Designing a minibinder for an anti-sigma factor antagonist

An isoleucine near the end of a helix offers a greasy handhold on our target, an anti-sigma factor antagonist from Streptomycetaceae. We start with a 66-residue helical minibinder modelled against it. Every structure and every effect on binding described here is a computed prediction, not a measurement.

The target: MTDSAAARFTTADRDSPAGPVVEVTGELDYDSAPGLRTVLHRALAVRPAPPKLVIDLGGLTFCDSTGLNALLQARIDAERQGTVVHLARPTPAVARVLEITGADQVFPVDPGPPAVVPDSPTT

The starting binder: SPPEVEAAERELRRAIERVLETSRDPESRPLAYEILDFMEADEDLPPEERLAQLRSMLDYVERELA

Predicted starting complex, target first:
């Protein structure tokens, strides 16, 4: 059995009826923020530009100032192309960070998970 | 750093220091230290975004911890 049974920070992409979703899990800090920036940059580079991108925070257990900065920079980058970044279902610890810093006033924050894209129906 | 951002940082630091010196609520001290650490981290945000963040933190300190 290894000490690293799971990565300390992971992301997963999925689609939803509301647009692309980036799911994040673990701790968002100095060590993991560069990886998140890369993932968000790729999501925002998709063409045609989506009107909405959701960052699902449901698995995020910690967020420091470096992590918050990565989210805010993604919002700034998205605005340049007309994409609105939503944060979804922050954990209580992360929700407090958003409140203290006022980030909950600059991001739309959704209370529940983005809807799952249903199985592809026959057209 | 723009003068208004520096002034907001000083104001927030003073408010945090007052909480640490005068508060008798044991929950206030850990949170005050957490906000201080958050404020002192190097931020690479546009000045108006940083100022709004600092003002939000000050409002929180005065509303919830003072």
């Amino acid at each position: 059995m290894t000490d690293s049974a799971a990565a300390r920070f992971t992301t997963a992409d999925r689609d939803s009826p509301a647009g692309p979703v980036v799911e994040v899990t673990g701790e968002l800090d100095y060590d993991s923020a560069p990886g998140l920036r890369t993932v968000l940059h790729r999501a925002l580079a998709v063409r045609p530009a989506p009107p909405k991108l959701v960052i699902d925070l449901g698995g995020l257990t910690f967020c420091d100032s470096t992590g918050l900065n990565a989210l805010l920079q993604a919002r700034i980058d998205a605005e340049r192309q007309g994409t609105v970044v939503h944060l979804a279902r922050p954990t209580p610890a992360v929700a407090r960070v958003l409140e203290i810093t006022g980030a909950d006033q600059v991001f739309p924050v959704d209370p529940g998970p983005p809807a799952v894209v249903p199985d592809s129906p026959t057209t | 750093s723009p003068p208004e951002v520096e002034a907001a940082e000083r104001e927030l630091r003073r408010a945090i220091e007052r909480v640490l010196e005068t508060s008798r609520d044991p929950e206030s001290r850990p949170l005050a230290y957490e906000i201080l650490d958050f404020m002192e981290a190097d931020e690479d945000l546009p000045p108006e975004e940083r100022l709004a963040q600092l003002r939000s933190m000050l409002d929180y300190v005065e509303r919830e911890l003072a």

That isoleucine is the target's I100. Around it gather L31 and I35 from the binder's second helix, and M57 and Y60 from its third. Binder F38 lies among target D64, S65, L68, V97 and T101. In the loop between those helices, binder L45 and P46 rest on target L72 and I76, while nearby binder E49 forms a salt bridge with target R75. Each step mutates the best design so far, called the parent, and is judged against it.

Does E43→V + M57→F + R63→P make the binder bind the target better? No, predicted binding is far worse. In the parent, M57 lies against target I100 and T101, loop residue E43 grazes target S65 and N69, and R63 has no steady partner. The mutant cannot be placed reliably on the target. A rigid ring may fit poorly at 57, and proline may distort the third helix.

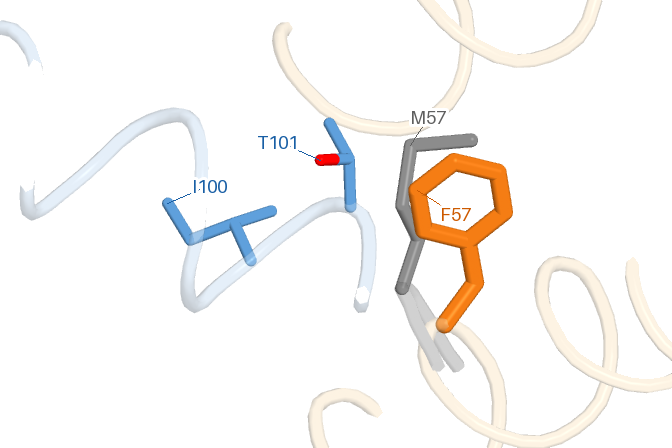
M57→F beside target I100 and T101, with the old side chain in gray, the new one in orange and target residues in blue. In every panel, a dashed line is a polar contact in that particular model; the text follows the consensus of the predictions, so the two can differ.

Would F38→E + E43→L disrupt binding to the target? Yes, modelled binding is badly disrupted, and no dependable pose remains. E43 is peripheral in the parent, but F38 covers target L68, V97 and T101. Glutamate there would put a charge on a largely nonpolar patch, next to the target's acidic D64, which is a plausible cause.

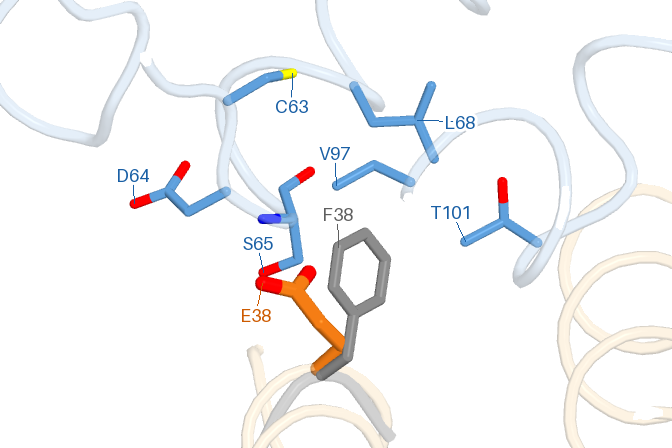
F38→E laid onto the parent's pose, near target D64, S65, L68, V97 and T101.

Does F38→Q + D44→S + P46→W improve binding? No, it makes predicted binding much worse. The mutations put a polar group in F38's niche and alter the loop, where D44 brushes target Q73 and P46 meets target I76. Lost nonpolar packing or a looser loop could be responsible, but the new complex is too uncertain to tell.

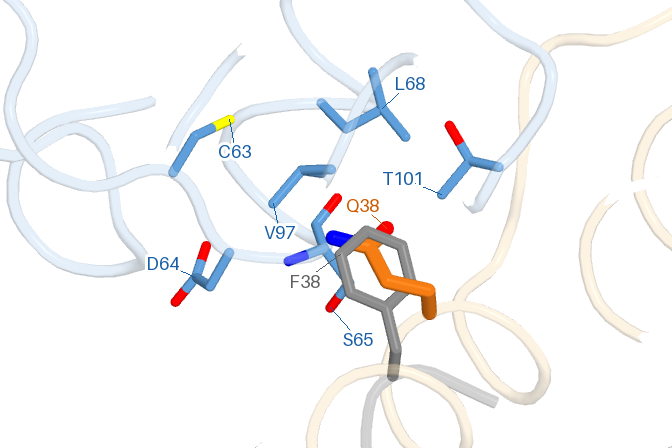
F38→Q among target D64, S65, L68, V97 and T101.

Does L31→H + Y60→Q give a tighter binder? No, computed binding falls sharply. Both original side chains lean on target I100, and the mutant finds no clear seat. Isoleucine's side chain offers no hydrogen bonds, so these polar replacements may have little to gain beside it.

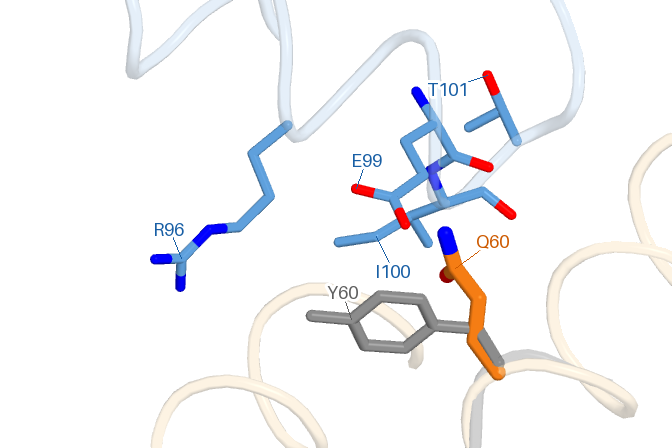
Y60→Q laid onto the parent's pose, near target R96, E99, I100 and T101.

Would M57→N + Y60→M disrupt binding? Yes, severely, according to the prediction. M57 and Y60 cover target I100 from neighbouring turns of the third helix, and their replacements have no trustworthy contacts to inspect. A short, polar asparagine and the loss of the ring probably thin that cover.

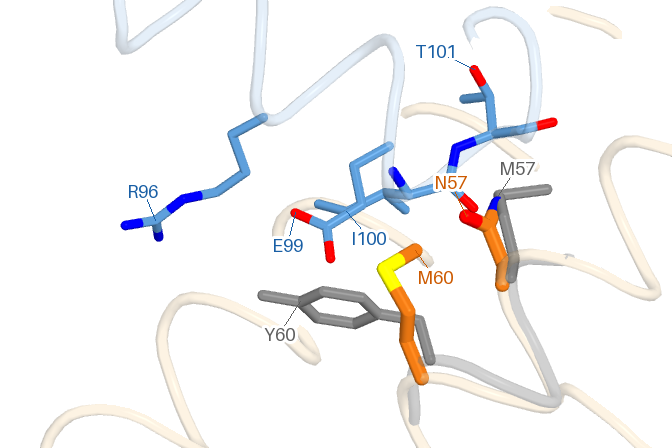
M57→N + Y60→M laid onto the parent's pose, near target R96, E99, I100 and T101.

Does L31→E + E43→S improve binding? No, it is predicted to be roughly neutral, so the parent stays. Position 31 gives up target I100 to lie against target R96 and form a salt bridge with it, while S43 just skims target N69. The new charge pair may repay the lost packing.

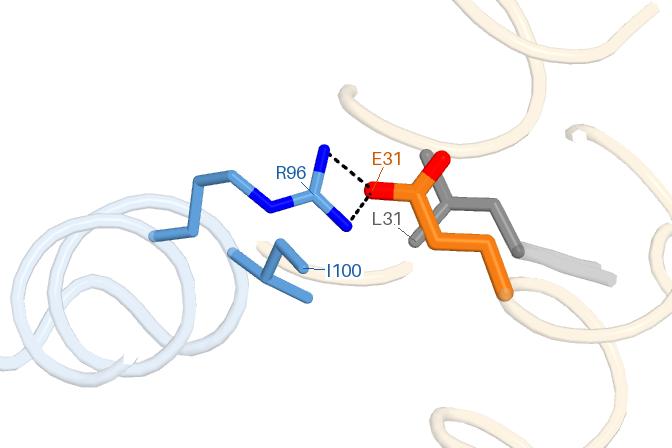
L31→E with target R96 and I100.

Does D44→H + M57→V make the binder hold on better? No, it is expected to bind far worse, and its position becomes uncertain. D44 has only a glancing contact with target Q73 to lose, whereas M57 reaches target I100 and T101. Valine is nonpolar too, but it may be too short, and its branched shape is less comfortable in a helix.

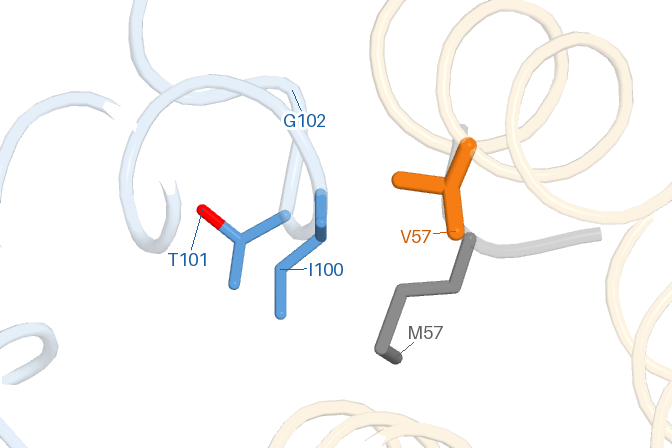
M57→V beside target I100, T101 and G102.

Would F38→L + M57→E + Y60→F disrupt binding? Yes, predicted binding drops steeply, leaving no convincing pose. All the original residues sit on the target patch formed by V97, I100 and T101. Leucine and phenylalanine keep a greasy character, so the charge at 57 is the likeliest suspect, though this step does not isolate it.

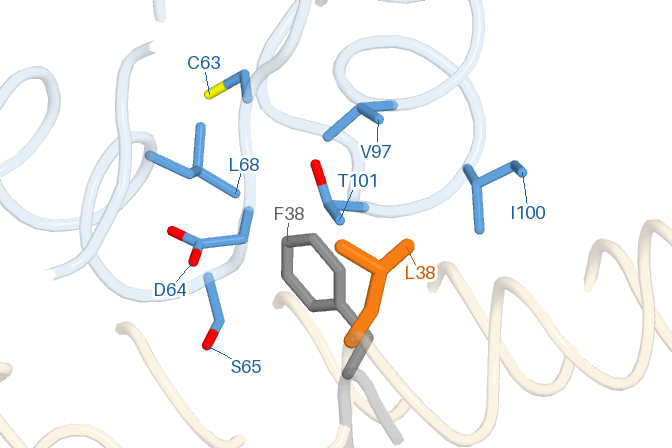
F38→L near target L68, V97, I100 and T101.

Does F38→S + S56→H + Y60→F improve binding? No, modelled binding is far weaker. In the parent, the small S56 hydrogen-bonds to the target backbone at I100 and G102, with Y60 close by. Histidine may crowd that approach, while serine would fill little of F38's space. The mutant does not settle well enough to check either idea.

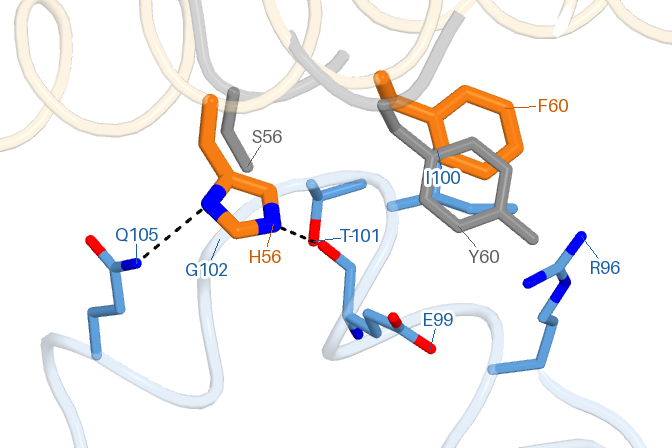
S56→H + Y60→F near target E99, I100, T101, G102 and Q105.

Does F38→N + P46→V + Y60→I help the binder bind? No, the prediction is much worse, with no reliable arrangement of the complex. The binder loses rings that rest on target V97, I76 and I100, respectively. A small polar residue at 38 seems a poor match for its surroundings, but the blame may be shared.

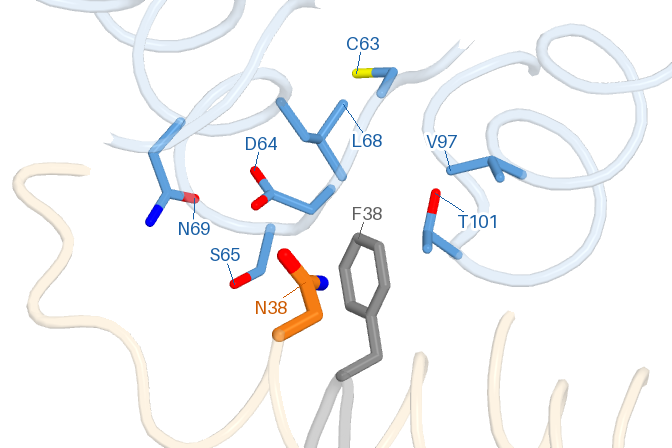
F38→N among target D64, S65, L68, N69, V97 and T101.

Would L31→D + S56→W + R63→Y disrupt binding? Yes, computed binding suffers greatly, and the new contacts cannot be read. L31 touches target I100 in the parent, while R63 makes no lasting contact. Since an acidic residue at 31 was tolerated earlier, suspicion falls on tryptophan, which is very large for a spot so near the target backbone.

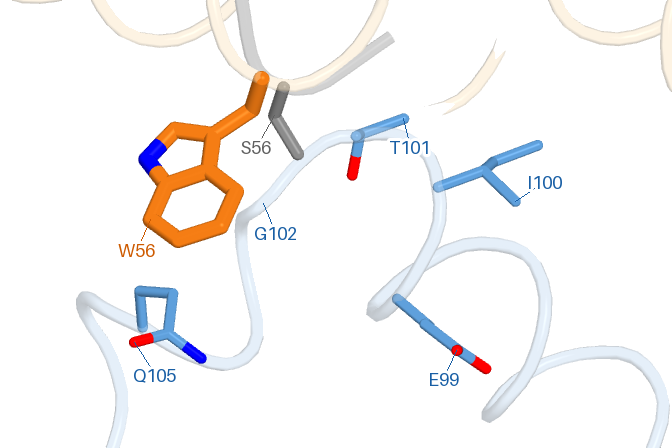
S56→W beside target I100, T101, G102 and Q105.

Does E43→K + L45→Y improve binding? No, it makes predicted binding worse. Y45 keeps the loop's contact with target L72 and adds I76, while K43 loses a faint touch on target S65 and N69. Elsewhere, binder D37 ends up near target D64, and repulsion between those acids may outweigh the added packing.

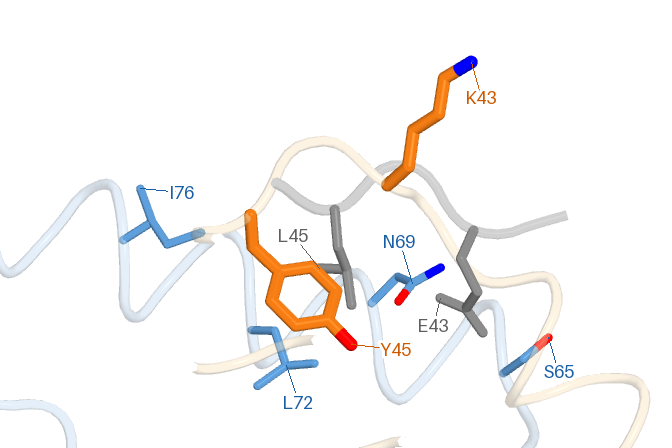
E43→K + L45→Y with target S65, N69, L72 and I76.

Does E49→L + A52→H make the binder bind better? Yes, predicted binding goes up, and this design becomes the parent. In the third helix, position 49 trades its salt bridge with target R75 for packing against target I76 and V106. Where A52 had no steady contact, histidine lies against target G102, Q105 and V106 and hydrogen-bonds to the backbone of G102. Together they appear to extend the interface over more nonpolar surface.

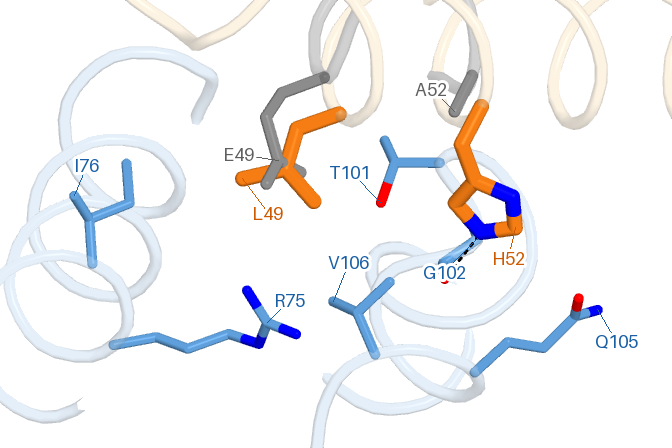
E49→L + A52→H with target R75, I76, G102, Q105 and V106.

Would I35→Q + D37→H + L45→V disrupt binding? Yes, modelled binding is far below the new parent's. In the second helix, Q35 hardly reaches target I100, and H37 loses the aspartate's hydrogen bond to target S65. In the loop, V45 meets target N69 instead of L72. These separate losses probably add up.

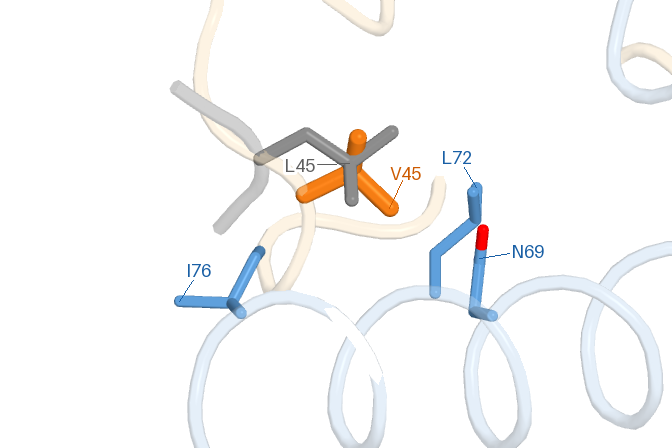
L45→V near target N69, L72 and I76.

Does P3→E + H52→I improve binding? No, predicted binding weakens. Position 3, in the first helix, has no steady target contact either way. I52 still touches target Q105 and V106, but its side chain cannot hydrogen-bond to G102, which suggests that histidine supplies more than bulk.

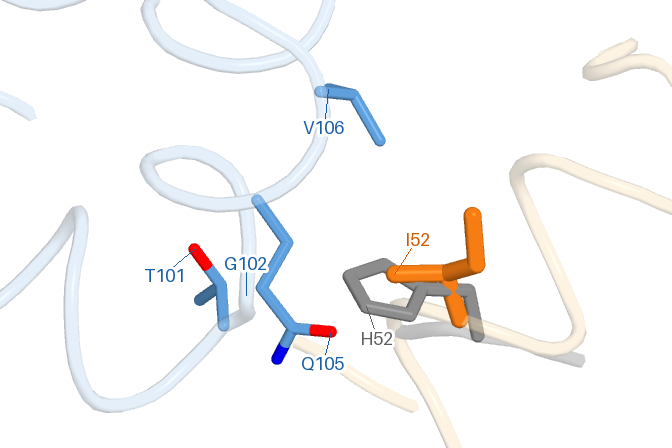
H52→I beside target T101, G102, Q105 and V106.

Does F38→T + Y60→M + R63→N strengthen the binder's grip? No, it is computed to bind far worse, without a well-defined pose. In this parent, R63 forms a salt bridge with target E99, which neutral asparagine cannot keep. Threonine may also underfill F38's niche, and methionine may cover target I100 differently from Y60.

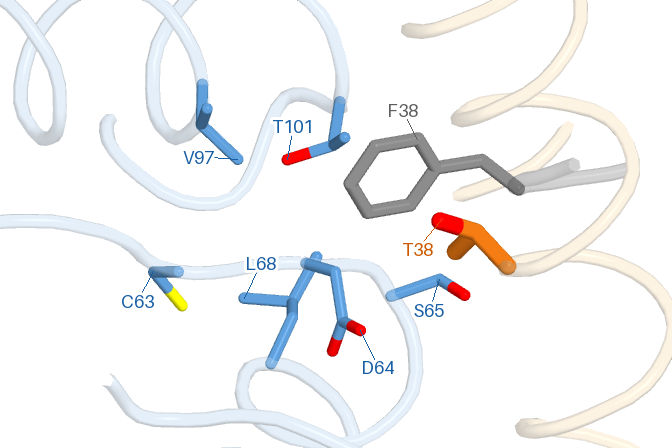
F38→T among target D64, S65, L68, V97 and T101.

Would F38→L + E43→K + Q53→L disrupt binding? No, it enhances predicted binding, and these mutations are carried forward. L38 keeps target V97 and T101 from the ring's wider footprint. L53, in the third helix, retains target T101 and adds L72. Position 43 gives up the salt bridge it makes with target R37 in this parent, and its backbone now hydrogen-bonds to target N69 and Q73.

Elsewhere, binder D37 and A41 gain contacts with target S65, while binder S56 loses its hydrogen bonds to the target backbone, so the binder seems to settle a little differently. F38→L and E43→K each appeared in a losing combination earlier, a reminder that a group's result is no verdict on each member.

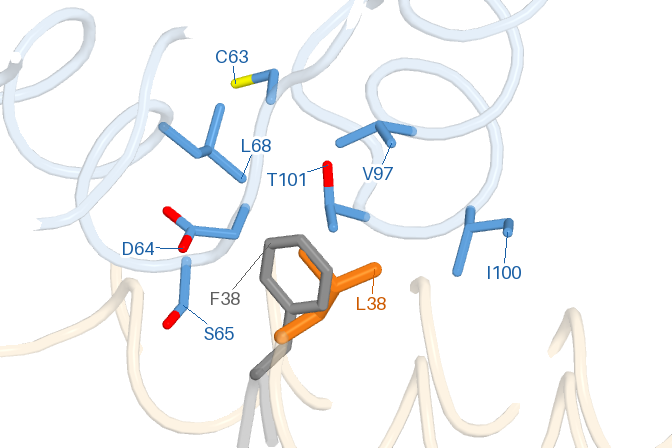
F38→L with target S65, L68, V97, I100 and T101.

Does D42→M + H52→T improve binding? No, it makes predicted binding far worse. Position 42, at the end of the second helix, only grazes target N69 before and after. T52 keeps target V106 but loses Q105 and the hydrogen bond to G102, and binder D37 loses its hydrogen bonds to target S65. New packing by binder L31, L38 and L53 apparently cannot compensate.

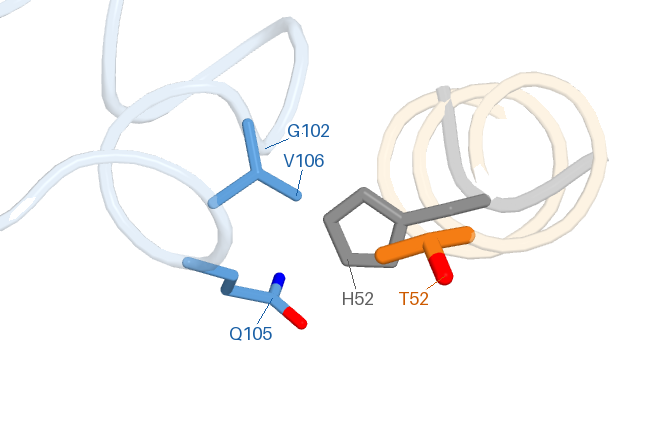
H52→T beside target G102, Q105 and V106.

The best design overall carries F38→L + E43→K + E49→L + A52→H + Q53→L. It is predicted to bind far better than the start, and its interface is modelled with confidence.

Its sequence: SPPEVEAAERELRRAIERVLETSRDPESRPLAYEILDLMEADKDLPPELRLHLLRSMLDYVERELA

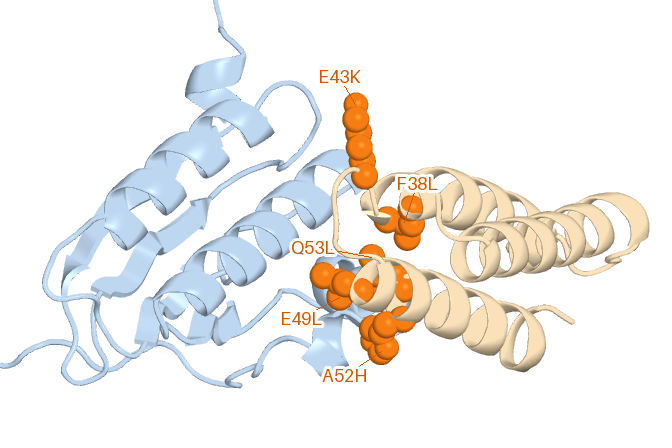
The final complex, with the target in pale blue, the binder in pale orange and side chains that differ from the start as orange spheres.

For this target, the predictions favor broad nonpolar cover. Binder I35, M57 and Y60 surround target I100, while leucine or phenylalanine at 38 covers target V97 and T101. Binder L45, P46, L49 and L53 carry that cover across target L72, I76 and V106.

They also favor well-placed hydrogen bonds: from histidine at 52 to the backbone of target G102, from aspartate at 37 to target S65, and from the binder's loop backbone to target N69 and Q73. Positions 31 and 43 look more forgiving, and 56 seems best kept small.

Because the mutations always came in groups, the warnings are inferences. The predictions argue against polar or charged residues at 38, bulky ones at 56, replacing M57 or H52, and letting an acidic side chain approach target D64.